# Mutating a minibinder against a tetratricopeptide repeat protein

The target is a tetratricopeptide repeat protein from Planctomycetota.

Target sequence: MNHGTDARGIENNQKDRTRTNMTTRLEKLNQMLEREPQDAFLNFGVAMELVKAEDYAGAVARFDRLLSIDPDYTAGYHHKALAQLALDRIAEAQATLEAGVEAARRVDNAHALAEMSELLARVRATPR

Starting binder: SVKLEYELENGIVFILNKETGELFGIARVDSGGKPQAAIYPGLSEETKEKVKKVVEEQLKEMMKEWKEKNQ

Predicted starting complex, target first:
């Protein structure tokens, strides 16, 4: 450990500046991920919190990590495509949905297949 | 003994330490009716079993709701 130190000699009372230990859902999910960084469901949870925060580019990146861990995670494709649509990335969303339809078929998830097929049809009808 | 609470967001149930707010687990039922869960591995065995019981109860309820909507 070879970090420079910024020793200002300031004695501080952290009690007055310490938050009340309230953490966001995203922070709590990341704490779990420190122990299980390859857990697909935890990565999905992080991505969904990023969607809720309207960080769609960050969500897409996290969904990509999720799908590298579990390429059969059908909800990952669906929500990644929705985030790409929010970014006006129509061609990317179409490709994501095409992969998601294939994943839904691989795992025999008829509900996911129907949902993504319907969205794919709408995306294909959208001018680029 | 640790007390738990839970909250629901985006179809995901979050299971928390009631006193500290620390996240102990998450659970959901996917669109195909398949249950999923993750439990924080750093828990004592006693707490882990308590969290597992809550996860099982929540998953049972969510699967019942899924079946009702998909019949």
């Amino acid at each position: 450990m070879n970090h420079g130190t910024d020793a200002r000699g300031i004695e501080n009372n952290q009690k007055d500046r310490t938050r009340t230990n309230m953490t966001t859902r995203l922070e709590k999910l990341n704490q779990m991920l420190e122990r299980e960084p390859q857990d697909a469901f935890l990565n999905f949870g992080v991505a969904m919190e990023l969607v809720k925060a309207e960080d769609y580019a960050g969500a897409v990146a996290r969904f990509d990590r999720l799908l590298s861990i579990d390429p059969d995670y059908t909800a990952g494709y669906h929500h990644k495509a929705l985030a790409q649509l929010a970014l006006d990335r129509i061609a990317e969303a179409q490709a994501t949905l095409e992969a998601g339809v294939e994943a839904a078929r691989r795992v025999d998830n008829a509900h996911a297949l129907a949902e993504m097929s319907e969205l794919l049809a709408r995306v294909r009808a959208t001018p680029r | 003994s640790v007390k738990l609470e839970y909250e629901l967001e985006n179809g995901i149930v979050f299971i928390l330490n009631k006193e500290t707010g620390e996240l102990f687990g998450i659970a959901r039922v996917d669109s195909g009716g398949k249950p999923q869960a993750a439990i924080y591995p750093g828990l004592s065995e006693e707490t882990k079993e308590k969290v597992k019981k809550v996860v099982e109860e929540q998953l049972k309820e969510m699967m019942k709701e899924w079946k009702e909507k998909n019949q």

Every structure and every change in binding described here is computed, and none has been measured.

## Gly25→Lys

What happens when Gly25, on the binder's third strand, becomes lysine?

Prediction: The modelled interface deteriorates sharply. Gly25 only grazes target Met32, and the mutant cannot be placed reliably. A long, charged side chain may not fit against this nonpolar surface.

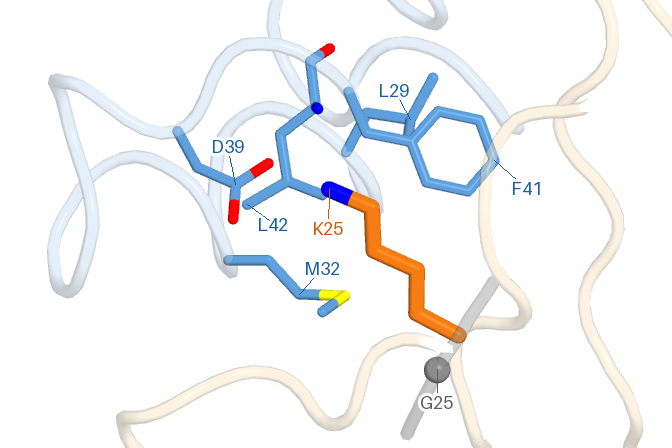
Gly25→Lys on the earlier pose, with the old residue gray, the new one orange and target Leu29, Met32, Asp39, Phe41 and Leu42 blue. Dashes in these pictures mark polar contacts in a single prediction; the text follows the consensus of the predictions, so the two can differ.

## Ala37→Leu

What does leucine do in place of Ala37, on the fourth strand?

Prediction: Predicted affinity is about unchanged, and the starting design stays. Either side chain only brushes target Phe41, so the added bulk seems to find little to cover. Elsewhere, binder Glu7 loses its salt bridge to target Arg25.

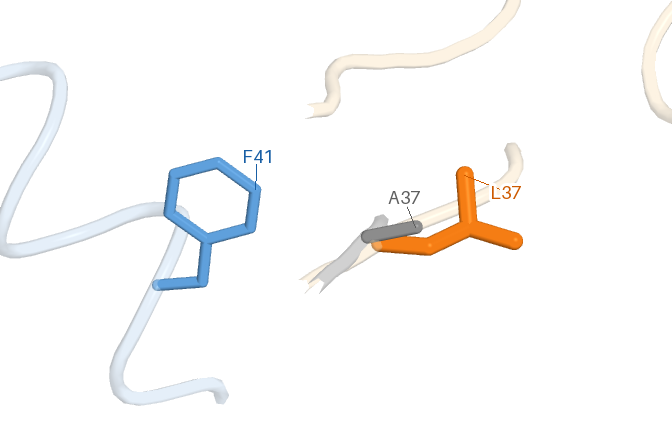
Ala37→Leu beside target Phe41.

## Gly42→Glu

How does the binder respond to glutamate at loop position 42?

Prediction: Predicted affinity rises. Glycine has no lasting contact, whereas glutamate lies against target Arg35 and forms a salt bridge with it. This pairing of opposite charges probably explains the gain, and the mutation is carried forward.

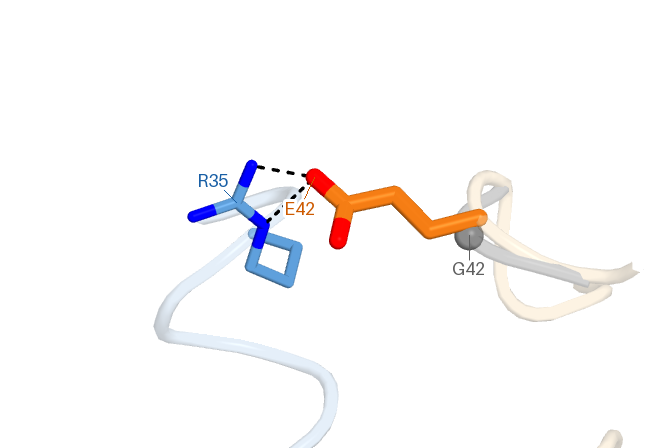
Gly42→Glu near target Arg35, with the old binder laid onto the new pose.

## Glu5→Leu + Phe24→Leu

What if leucines replace Glu5 on the first strand and Phe24 on the third?

Prediction: The pair is predicted to impair binding. Position 5 has no steady target contact before or after, and position 24 still only skims target Met32. The binder shifts on the target, but these contacts do not explain the loss.

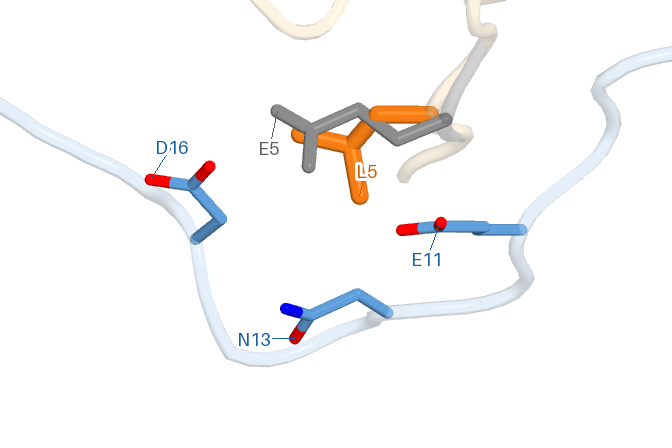
Glu5→Leu near target Glu11, Asn13 and Asp16, with the old binder laid onto the new pose.

## Glu5→Arg + Glu7→Asn

What follows when two first-strand glutamates become arginine and asparagine?

Prediction: The modelled interface improves, and both mutations are kept. Glu7 touches target Arg25 only lightly by now, and neither new residue holds a target contact. Instead the binder shifts: its Ile12 gains target Met48 and its Phe14 trades target Leu29 for Glu49. Binder Leu23 leaves target Met32, while binder Glu9 stops packing against target Lys52 and nears the like-charged Glu49. The repositioning or the more positive charge may help, but neither mutation can be credited alone.

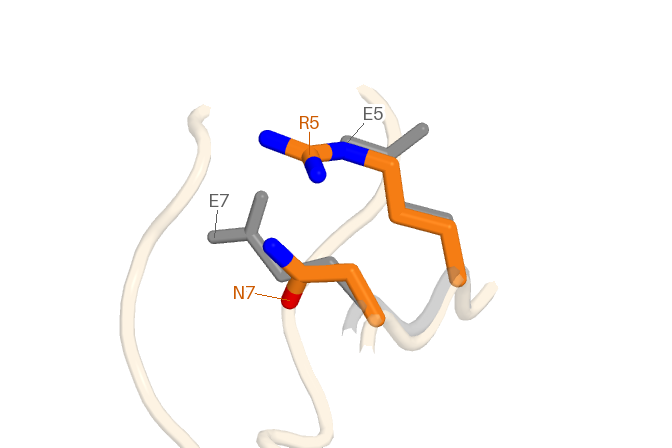
Glu5→Arg + Glu7→Asn, with the old binder laid onto the new pose and no target residue near enough to draw.

## Ile26→Met + Arg28→Tyr

How do methionine and tyrosine fare at these third-strand positions?

Prediction: Predicted affinity falls steeply. Met26 retains the isoleucine's contacts with target Leu29 and Phe41 and adds Leu42. Tyr28 still covers target Phe41 and Phe44 but lacks the arginine's hydrogen bond to Tyr73. The pose moves, and binder Phe14 leaves target Glu49. The lost bond or altered shape may matter, though either mutation could be responsible.

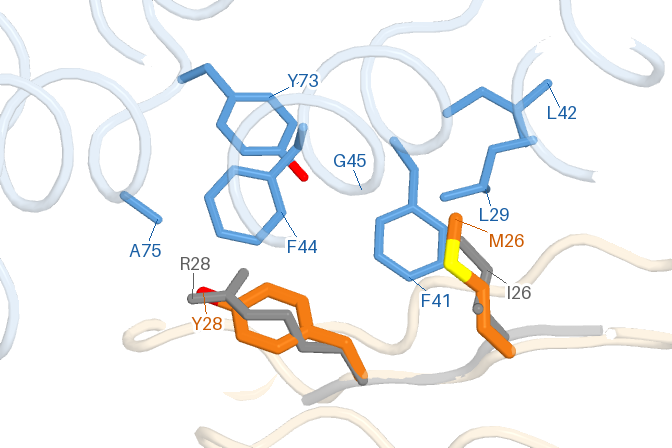
Ile26→Met + Arg28→Tyr near target Leu29, Phe41, Leu42, Phe44 and Tyr73, with the old binder laid onto the new pose.

## Ile12→Glu + Ile26→Arg

What is the effect of charged residues in place of isoleucines on the second and third strands?

Prediction: The mutations are predicted to impair binding severely. In the best design so far, Ile12 rests on target Phe41, Phe44 and Met48, and Ile26 on target Leu29 and Phe41. The mutant has no dependable placement, plausibly because burying charges on this hydrophobic patch is costly.

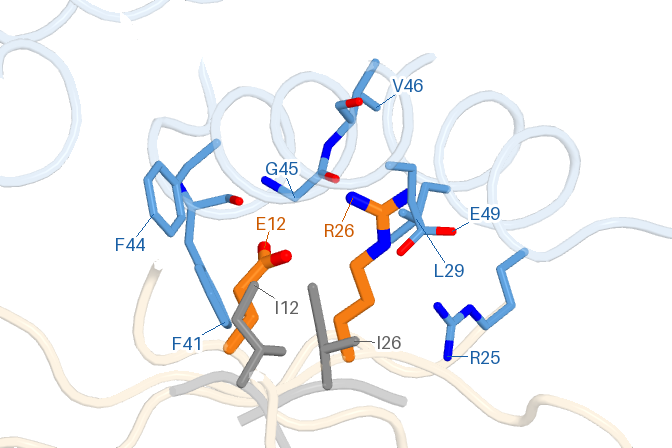
Ile12→Glu + Ile26→Arg on the earlier pose, near target Arg25, Leu29, Phe41, Phe44 and Glu49.

## Tyr40→Asp

What comes of exchanging the binder's loop residue Tyr40 for aspartate?

Prediction: The exchange is predicted to improve binding. Tyrosine hydrogen-bonds to target Lys28 and Gln31 and lies against both, as well as Met32. Aspartate keeps only Lys28 but makes a salt bridge with it, which seems to outweigh the broader contact. This mutant becomes the best design so far.

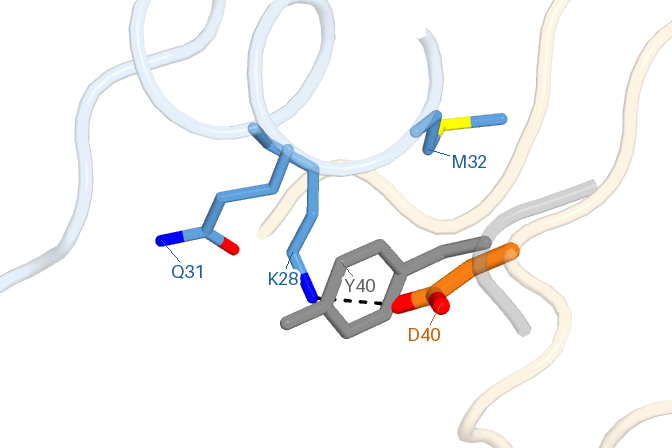
Tyr40→Asp beside target Lys28, Gln31 and Met32.

## Gln36→Pro

What does proline do at position 36, on the fourth strand?

Prediction: Predicted affinity falls a long way. Gln36 sits against target Phe41 and Tyr73 and hydrogen-bonds to the latter, while the mutant's position is uncertain. Proline cannot supply that side-chain bond and, lacking a backbone NH, may also distort the strand.

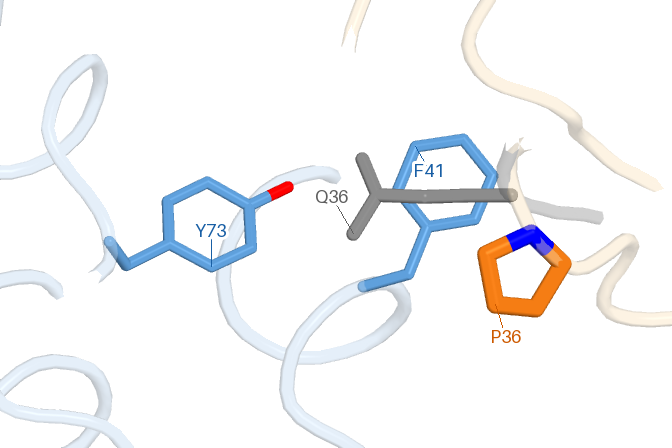
Gln36→Pro on the earlier pose, beside target Phe41 and Tyr73.

## Leu23→Lys + Asp40→Glu

What if the binder's loops carry lysine at 23 and glutamate at 40?

Prediction: The modelled interface deteriorates greatly, leaving no trustworthy pose. Beforehand, Leu23 nestles against target Arg25, Lys28 and Leu29, and Asp40 pairs with that same lysine. A new positive charge there could be repelled, but the longer acid at 40 may also contribute.

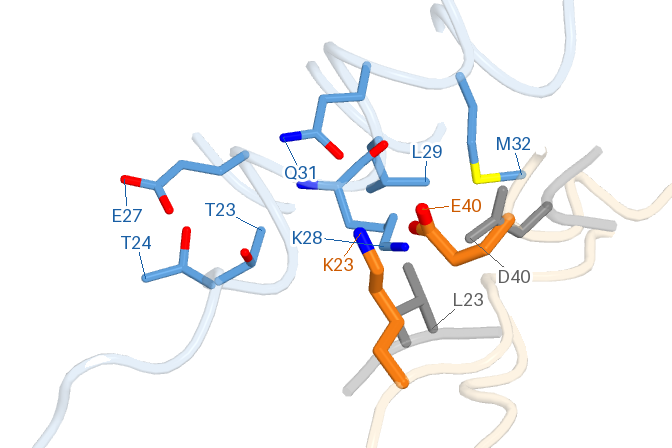
Leu23→Lys + Asp40→Glu on the earlier pose, near target Glu27, Lys28, Leu29, Gln31 and Met32.

## Phe14→Met + Glu22→Ser

How does methionine at second-strand position 14 combine with serine at loop position 22?

Prediction: Together they are predicted to impair binding. Met14 preserves the phenylalanine's contact with target Arg25 and adds Glu49, but Ser22 gives up the glutamate's salt bridge to target Lys28. Binder Ile26 also loses target Leu29. Either loss could underlie the result.

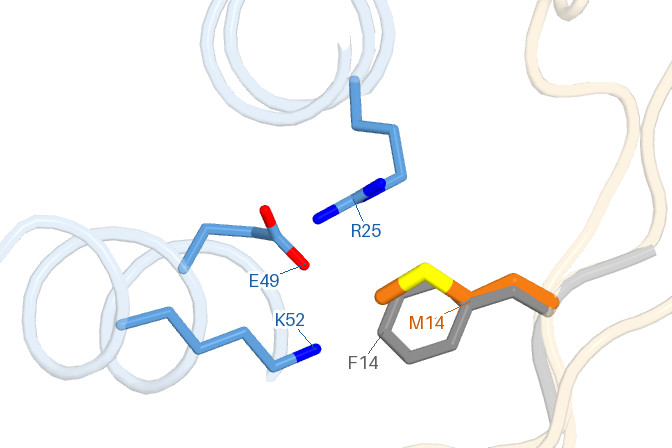
Phe14→Met beside target Arg25, Glu49 and Lys52.

## Asp40→Ala

What happens with alanine at loop position 40?

Prediction: Predicted affinity falls. The salt bridge to target Lys28 disappears, and alanine scarcely reaches that lysine or target Met32. This single mutation supports the inference that aspartate contributes through its charge, beyond being smaller than tyrosine.

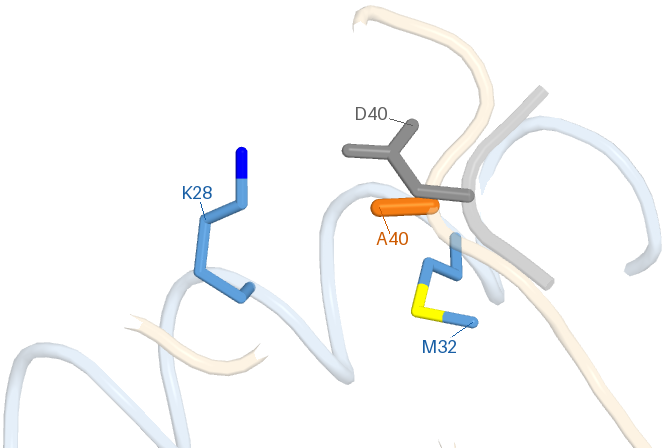
Asp40→Ala beside target Lys28 and Met32.

## Glu9→Tyr

How does tyrosine compare with Glu9 on the first strand?

Prediction: The modelled interface deteriorates. Glu9 forms salt bridges with target Arg25 and Lys52 despite lying close to target Glu49. Tyrosine merely leans on Lys52, so the bridges appear to be worth more than relief from the nearby negative charge.

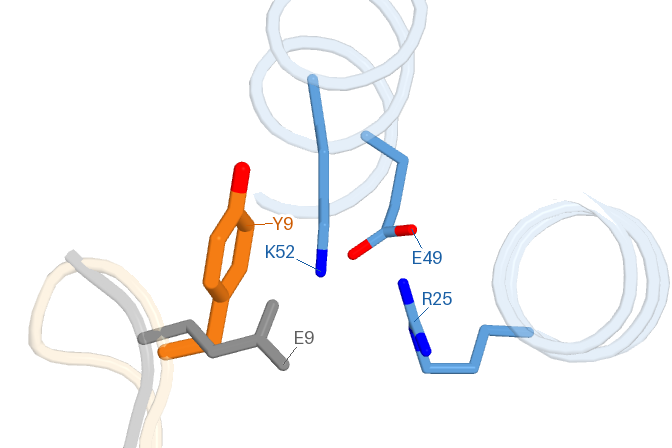
Glu9→Tyr among target Arg25, Glu49 and Lys52.

## Glu22→Pro + Ile26→Thr

What results from proline at loop position 22 and threonine at strand position 26?

Prediction: Predicted affinity falls sharply, and no reliable complex emerges. The mutant removes both the acid paired with target Lys28 and the isoleucine covering target Leu29 and Phe41. Proline may constrain the loop, and the smaller, polar threonine may suit that patch poorly; their effects cannot be separated.

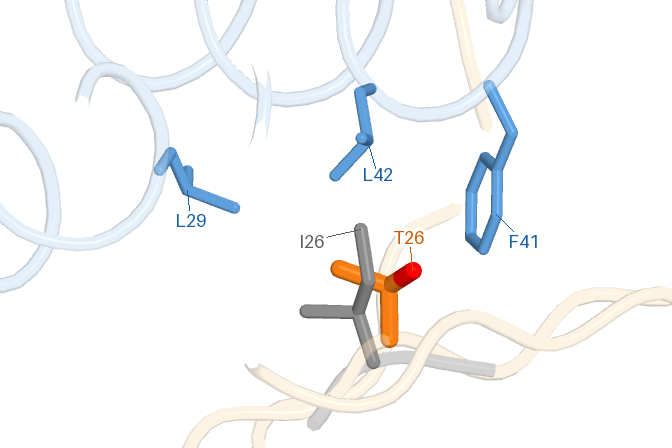
Ile26→Thr on the earlier pose, near target Leu29, Phe41 and Leu42.

## Gly32→Ser + Asp40→Trp

What do serine at 32 and tryptophan at 40 do in the binder's loops?

Prediction: They are predicted to impair binding heavily, with the mutant's placement left in doubt. Gly32 only grazes target Asn109, while Asp40 pairs with target Lys28. Tryptophan trades that charge for bulk, and serine might disturb a turn that needs glycine's flexibility.

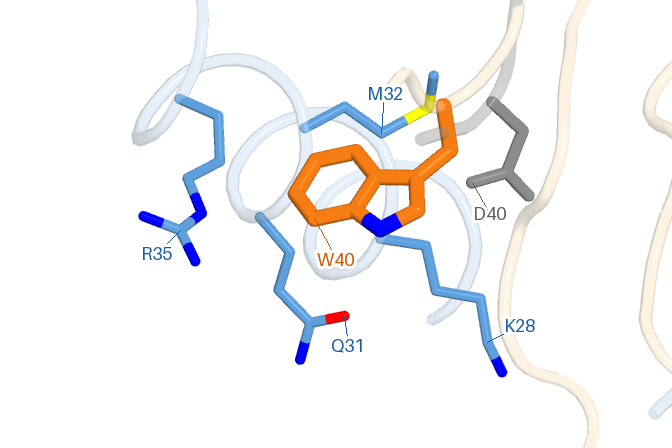
Asp40→Trp near target Lys28, Gln31, Met32 and Arg35.

## Glu42→Gln

What if the binder's loop residue Glu42 becomes glutamine?

Prediction: Predicted affinity holds roughly steady, and Glu42 stays. Glutamine loses the salt bridge to target Arg35, and binder Asp40 packs less against target Lys28. Meanwhile binder Arg28 regains its hydrogen bond to target Tyr73, which may compensate.

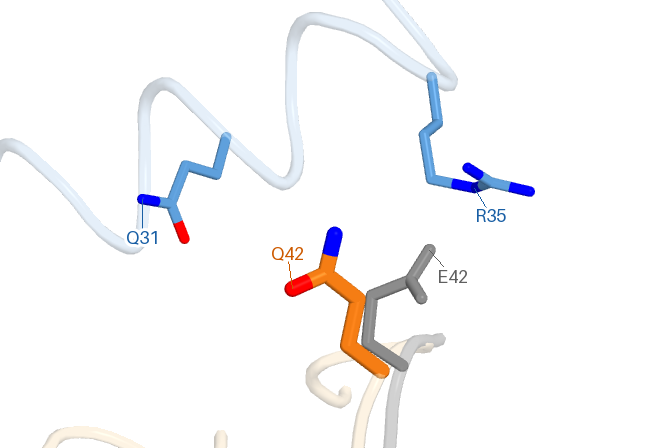
Glu42→Gln near target Gln31 and Arg35.

## What does this target want from a binder?

The best design overall carries Glu5→Arg + Glu7→Asn + Tyr40→Asp + Gly42→Glu. Its predicted affinity is far above the starting design's, and its interface is modelled with confidence.

Final binder: SVKLRYNLENGIVFILNKETGELFGIARVDSGGKPQAAIDPELSEETKEKVKKVVEEQLKEMMKEWKEKNQ

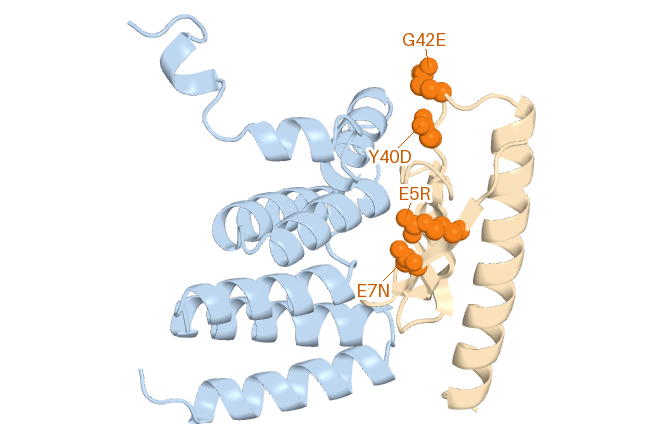
The final complex, with the target pale blue, the binder pale orange and side chains that differ from the start as orange spheres.

The predictions favor a nonpolar center: binder Ile12 on target Phe44 and Met48, Ile26 on target Leu29 and Phe41, and Ala38 on target Leu42. Binder Phe14 and Leu23 extend this packing toward target Arg25. Binder Arg28 and Gln36 supply long polar side chains that cover target Phe41 and can hydrogen-bond to target Tyr73.

Around that center, they favor acids facing the target's basic residues: binder Glu9 for Arg25 and Lys52, Glu22 and Asp40 for Lys28, and Glu42 for Arg35. Single mutations support this best at 9 and 40, while glutamine does about as well at 42. Binder Arg5 and Asn7 are favored as a pair, without steady target contacts.

The predictions disfavor lysine at binder position 25, proline at 36, and the uncharged replacements tried at 9 and 40. Every mutant that alters binder Ile12, Leu23, Ile26 or Arg28 also fares far worse, although each carries a second mutation that may share the blame.